The starting design was an antibody Fv set against DNA-directed RNA polymerase subunit Rpo11, or possibly one domain of it. Its heavy chain faced a lysine-rich patch, while its light chain lay across neighbouring strands and a helix. All structures and outcomes described here were computed, and none was measured.

Target sequence: MRIIENKENRVVFETEETQTLLNLLVDRLWNEKGIKKVAYGSKHPFLEKMQLLVEGKNIKKSIEKACDSIIKDCNELLKKI

Starting Fv, numbered sequentially along each chain: VH: QVQLLESGGGLVQPGGSLRLSCAASGFTFSDYDMSWVRQAPGKGLEWVSGIDPDSDIIYYADSVKGRFTISRDNSKNTLYLQMNSLRAEDTAVYYCARAPFPDGGMQGLLYWGQGTLVTVSS VL: QSVLTQPPSASGTPGQRVTISCSGSSSNFINVRPSWYQQLPGTAPKLLIYKNNERPSGVPDRFSGSKSGTSASLAISGLQSEDEADYYCSANDFGVDGAVFGGGTKLTVL

Heavy-chain D33 and D103 formed salt bridges with target K36, and heavy-chain D52, D54 and D56 with target K57. Nearby, heavy-chain I57 rested on both lysines and heavy-chain Y59 hydrogen-bonded to target E55. Light-chain F94 covered a surface including target A39, Y40 and L53, while heavy-chain Q107 and light-chain R33 and N92 met target W30. Each step was compared with the baseline, the best design up to that point.

## Step 1: CDR-H3 and CDR-L3

Heavy-chain G104R and Q107H, together with light-chain G95L, were favored by the calculation and became the baseline. Heavy-chain G104 had only grazed the target, whereas the arginine lay against target K33 and hydrogen-bonded to the backbone of target N31. The histidine preserved the glutamine's contacts with target W30, adding packing and a hydrogen bond to target N31. Heavy-chain D103 and M106 also gained contacts with target K36, while light-chain position 95 made no lasting contact before or after. A closer fit of CDR-H3 plausibly explained the gain, though no change was isolated.

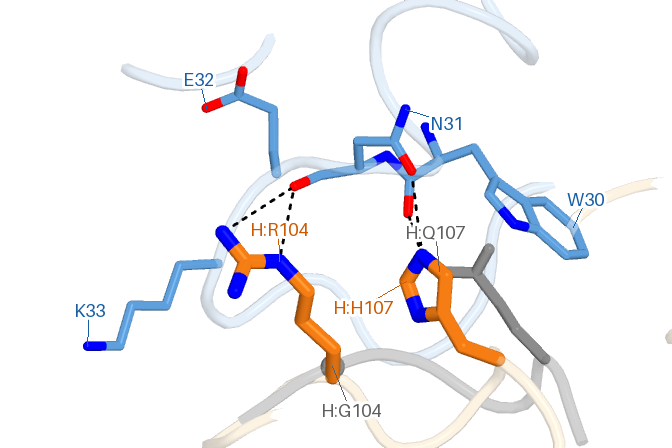
Heavy-chain Q107H and G104R beside target W30, N31, E32 and K33, with old side chains in gray, new ones in orange and target residues in blue. In every panel, a dashed line is a polar contact in that particular model; the text follows the consensus of the predictions, so the two can differ.

## Step 2: Heavy-chain positions 54 and 103

Heavy-chain D54E with D103Y was predicted to be harmless but no improvement, and the baseline stood. The longer glutamate still paired with target K57. The tyrosine gave up the salt bridge and backbone hydrogen bond to target K36, yet retained packing on target K33 and a backbone hydrogen bond with target G34. The charge at position 103 therefore seemed dispensable, at least in this pairing.

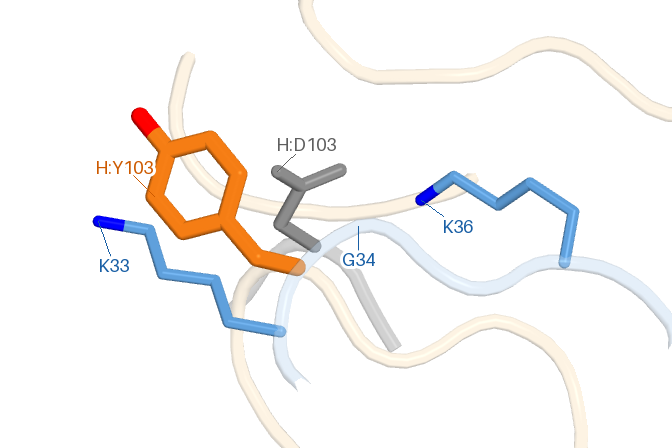
Heavy-chain D103Y with target K33, G34 and K36.

## Step 3: Heavy-chain position 108

Heavy-chain G108E left the modelled interface about as good as before and was not retained. Neither residue made a persistent contact, so the added acid found no partner. The hydrogen bond from heavy-chain H107 to target N31 disappeared without evident cost.

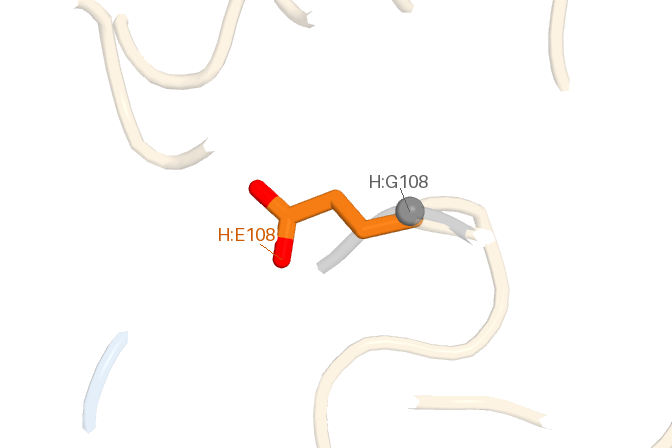
Heavy-chain G108E, with no target residue near enough to be drawn.

## Step 4: Light-chain position 96

With light-chain V96Y, the design was about as likely to bind, by the model, and the baseline was kept. Valine and tyrosine both hydrogen-bonded to target K37 through their backbone, which probably explained why a larger side chain mattered so little.

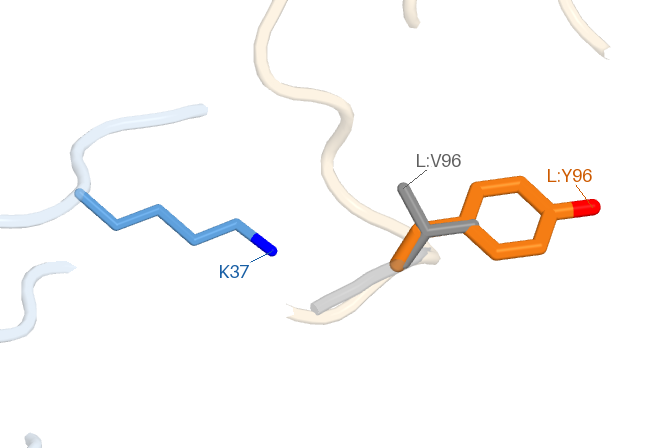
Light-chain V96Y with target K37.

## Step 5: Heavy-chain positions 57 and 102

Heavy-chain I57H with P102S was disfavored by the calculation and dropped. The histidine sat on target N9, K36 and G56 as the isoleucine had, and added a hydrogen bond to the G56 backbone. The serine lost the proline's faint contact with target K33. Elsewhere, heavy-chain D33 and Y59 stopped packing on target K36, and heavy-chain D52 lost its salt bridge to target K57. Either the polar ring or a more flexible CDR-H3 may have unsettled the hold on these lysines.

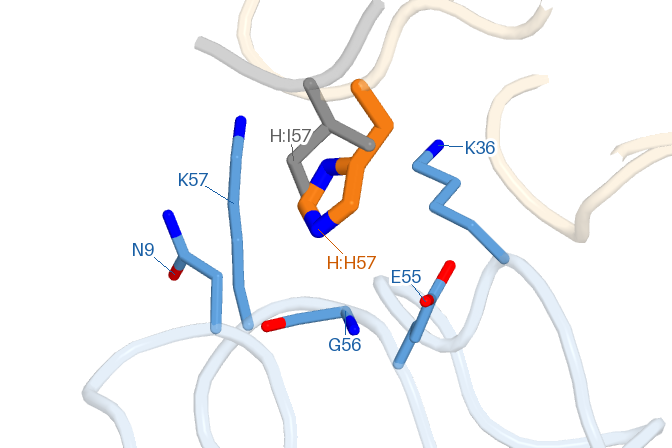
Heavy-chain I57H with target N9, K36, E55, G56 and K57.

## Step 6: CDR-H2 and light-chain position 94

The combination of heavy-chain D52M and Y59V with light-chain F94L was predicted to bind far worse and was discarded. The model could not place this variant reliably, so its contacts could not be read. The changes removed an acid paired with target K57, a tyrosine lying on target K36 and E55, and the ring covering target A39 through S42, Q51 and L53. Any of these losses could have contributed.

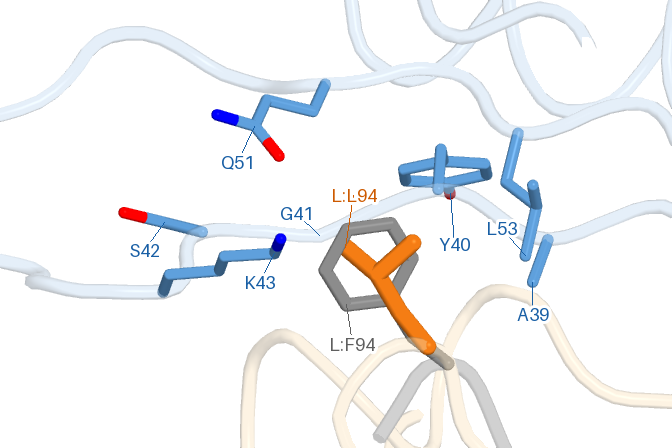
Light-chain F94L with target A39, Y40, G41, S42, K43, Q51 and L53.

## Step 7: Heavy-chain position 56

The calculation was indifferent to heavy-chain D56Q, and the baseline remained. The aspartate had packed and paired with target K57, whereas the neutral glutamine merely brushed target N9 and K57. Heavy-chain D103 picked up a salt bridge to that lysine, suggesting that the surrounding acids could cover for a missing neighbour.

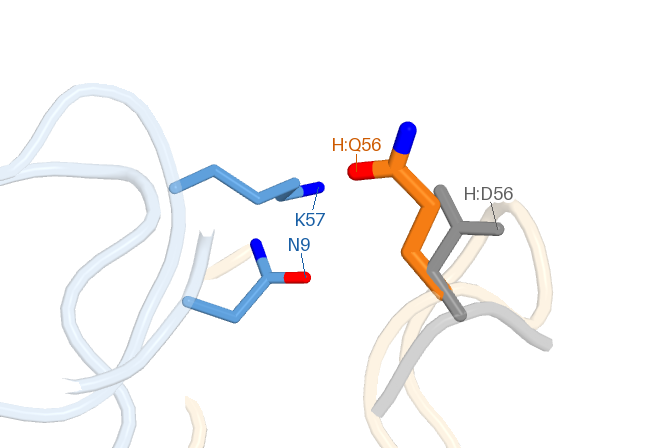
Heavy-chain D56Q with target N9 and K57.

## Step 8: Light-chain positions 33 and 93

The modelled interface improved with light-chain R33G and D93L, which were both carried forward. The arginine had leaned on target D27 and W30. The glycine scarcely reached W30, but light-chain V32 now packed against that tryptophan. Position 93 kept its backbone hydrogen bond to target K37. Removing the long arginine may have let a compact hydrophobic side chain settle on the indole ring, although the leucine's share could not be separated.

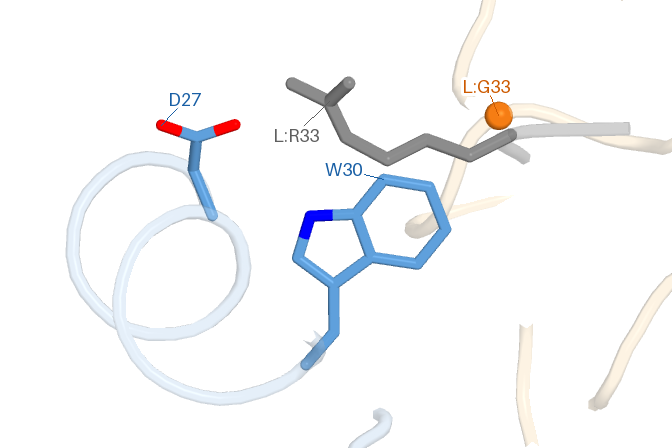
Light-chain R33G with target D27 and W30.

## Step 9: Heavy-chain position 52 and light-chain positions 33 and 94

Heavy-chain D52G with light-chain G33S and F94L made the design much less likely to bind, by the model, and was set aside. The glycine lost the aspartate's contacts with target K36 and K57. The leucine reached only target G41 and L53, a fraction of the surface under the phenylalanine. Heavy-chain D103 and H107 also lost hydrogen bonds, and new contacts from light-chain S33 to target W30 and light-chain K51 to target N31 did not compensate. As in step 6, heavy-chain D52 and light-chain F94 were replaced together, so their roles remained entangled.

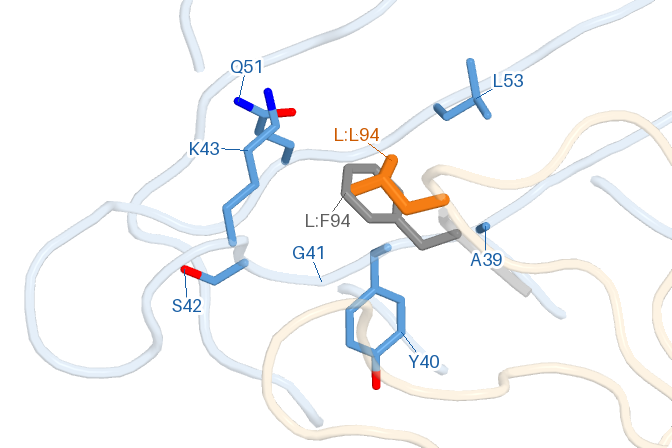
Light-chain F94L with target A39, Y40, G41, S42, K43, Q51 and L53.

## Step 10: Heavy-chain position 101

Heavy-chain F101Y was predicted to be helpful and entered the baseline. Neither ring touched the target consistently, so direct contacts did not explain the result. Light-chain D97 no longer lay close to target E55, and relief of this like-charge repulsion may have been an indirect benefit.

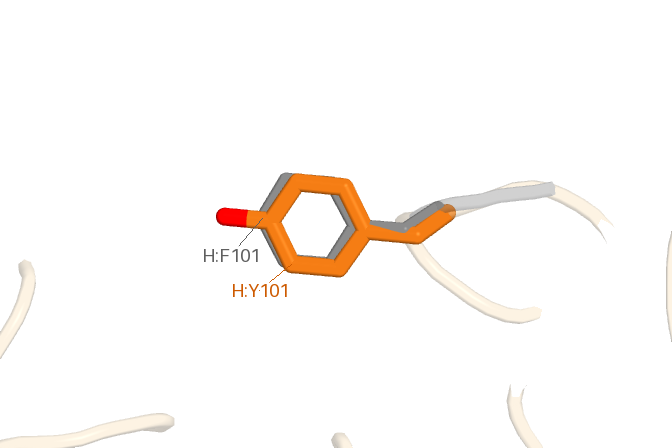
Heavy-chain F101Y, with no target residue within drawing range.

## Step 11: Heavy-chain position 33

The modelled interface deteriorated sharply with heavy-chain D33P, which was rejected. The aspartate had packed against target K36 and formed a salt bridge with it, and the proline did neither. Heavy-chain D103 and M106 also lost contacts with K36, and heavy-chain D56 no longer packed on target K57. The aspartate appeared to anchor this region, although proline's constraint on the backbone may have added to the damage.

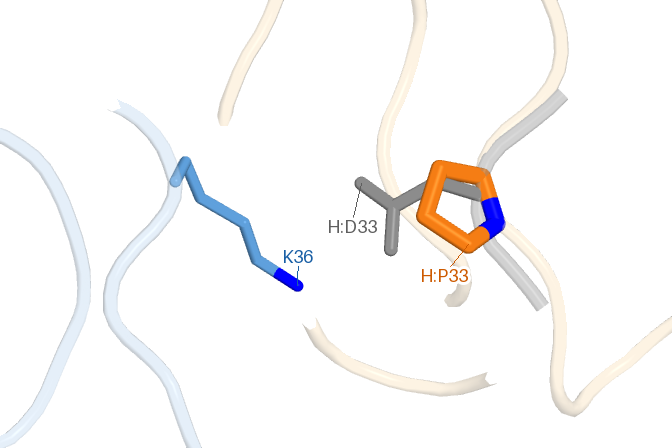
Heavy-chain D33P with target K36.

## Step 12: Heavy-chain position 59 and light-chain positions 52 and 93

Heavy-chain Y59Q with light-chain N52R and L93S was strongly disfavored by the calculation, leaving the baseline in place. The glutamine preserved the hydrogen bond to target E55 but not the tyrosine's packing on K36 and E55. The arginine turned a marginal contact with target D27 into a salt bridge, and the serine kept the backbone hydrogen bond to target K37. However, heavy-chain D52 stopped packing on target K36, heavy-chain H107 lost its hydrogen bond to target W30, and light-chain D97 again approached target E55. Loss of the aromatic ring was a plausible but unproven cause.

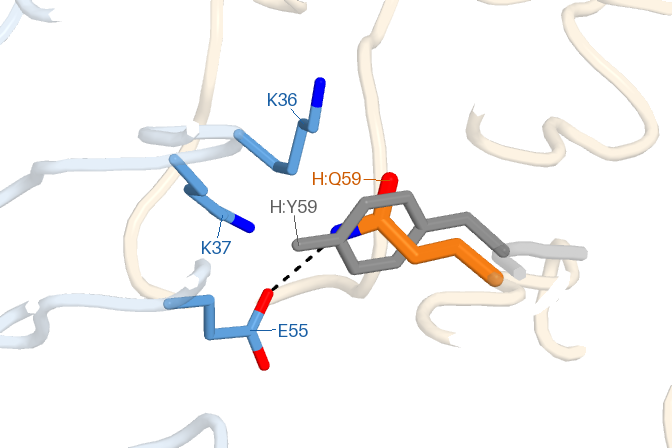
Heavy-chain Y59Q with target K36, K37 and E55.

## Step 13: Heavy-chain position 105

Heavy-chain G105R was predicted to be very harmful and was not adopted. The glycine had made a backbone-to-backbone hydrogen bond with target I35. The arginine lost this and only skimmed target W30, while heavy-chain H107 lost its hydrogen bond to the W30 backbone. Added packing on target K57 and Q19 did not offset this. So close an approach of the backbones probably left no room for a large side chain.

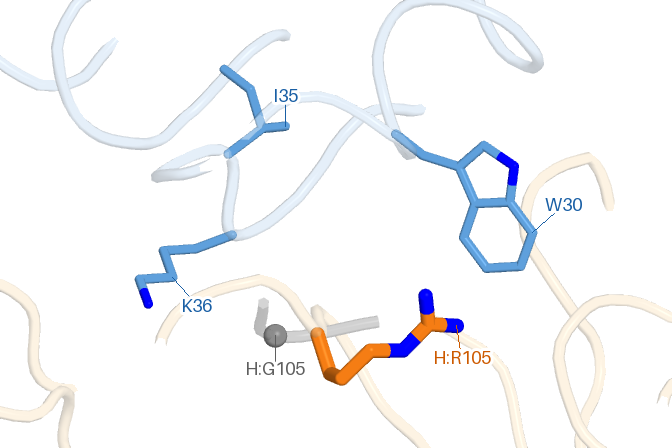
Heavy-chain G105R with target W30, I35 and K36.

## Step 14: Light-chain position 32

The light-chain V32A variant was predicted to bind worse, so valine stayed. It had packed on target V26 and W30, whereas alanine made only glancing contact with these and target V38. The shorter side chain apparently underfilled this hydrophobic patch on the helix.

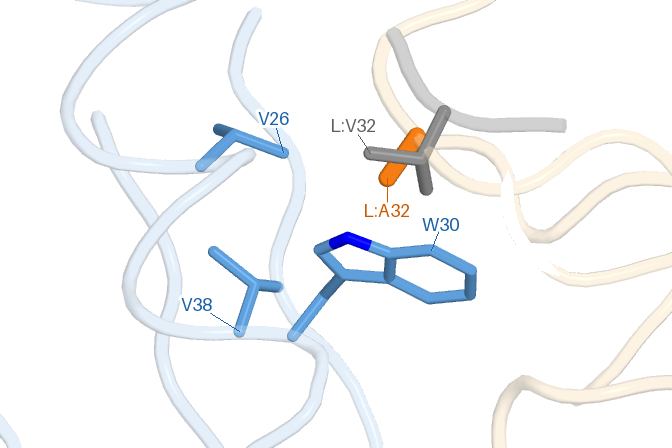
Light-chain V32A with target V26, W30 and V38.

## Step 15: Heavy-chain position 103

Heavy-chain D103G was disfavored by the calculation and left out. The glycine kept the backbone hydrogen bond with target G34 but lost the aspartate's contacts with target K33 and K36. Heavy-chain G105 and H107 also lost hydrogen bonds to target I35 and N31, respectively. Since tyrosine had been tolerated here in step 2, lost packing and added loop flexibility were likelier causes than lost charge alone.

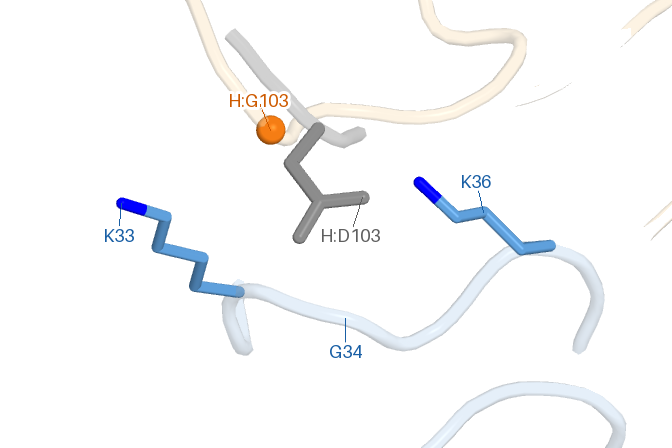
Heavy-chain D103G with target K33, G34 and K36.

## The resulting design

The best design was the baseline from step 10, carrying heavy-chain F101Y, G104R and Q107H and light-chain R33G, D93L and G95L. It was predicted to bind far better than the starting Fv, with a confidently modelled interface in which light-chain L95 now rested on target K43.

Final sequence: VH: QVQLLESGGGLVQPGGSLRLSCAASGFTFSDYDMSWVRQAPGKGLEWVSGIDPDSDIIYYADSVKGRFTISRDNSKNTLYLQMNSLRAEDTAVYYCARAPYPDRGMHGLLYWGQGTLVTVSS VL: QSVLTQPPSASGTPGQRVTISCSGSSSNFINVGPSWYQQLPGTAPKLLIYKNNERPSGVPDRFSGSKSGTSASLAISGLQSEDEADYYCSANLFLVDGAVFGGGTKLTVL

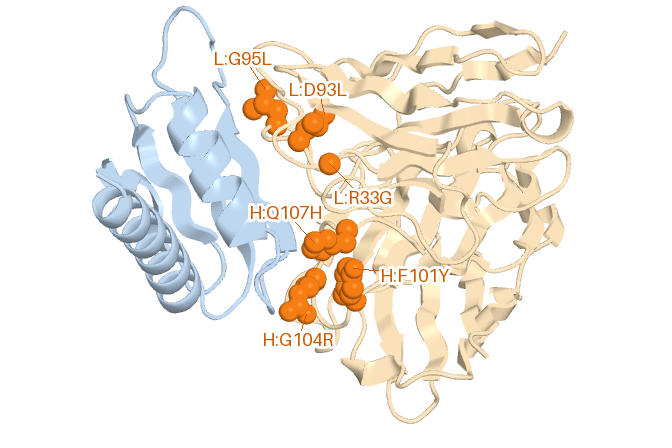
The whole final complex, with the target in pale blue, the binder in pale orange and side chains that differ from the start as orange spheres.

## What the predictions favored

Around target K36 and K57, the predictions favored acidic side chains backed by packing. Heavy-chain D33 had the clearest support, while the case for heavy-chain D52, I57 and Y59 came only from combined changes. Heavy-chain position 56 tolerated a neutral glutamine. Along target W30 through I35, they favored a close-fitting CDR-H3, with a packing side chain at 103, glycine at 105 and, as introduced together, arginine at 104 and histidine at 107. Tyrosine was preferred to phenylalanine at heavy-chain 101, despite making no direct contact.

On the light chain, the predictions favored valine at 32 against target V26 and W30, glycine at 33 in combination with leucine at 93, and probably a broad aromatic ring at 94 over the target's strands. The changes to avoid were proline at heavy-chain 33, bulk at heavy-chain 105, glycine at heavy-chain 103 and a smaller side chain at light-chain 32. New hydrogen bonds or salt bridges did not rescue variants that had lost established packing.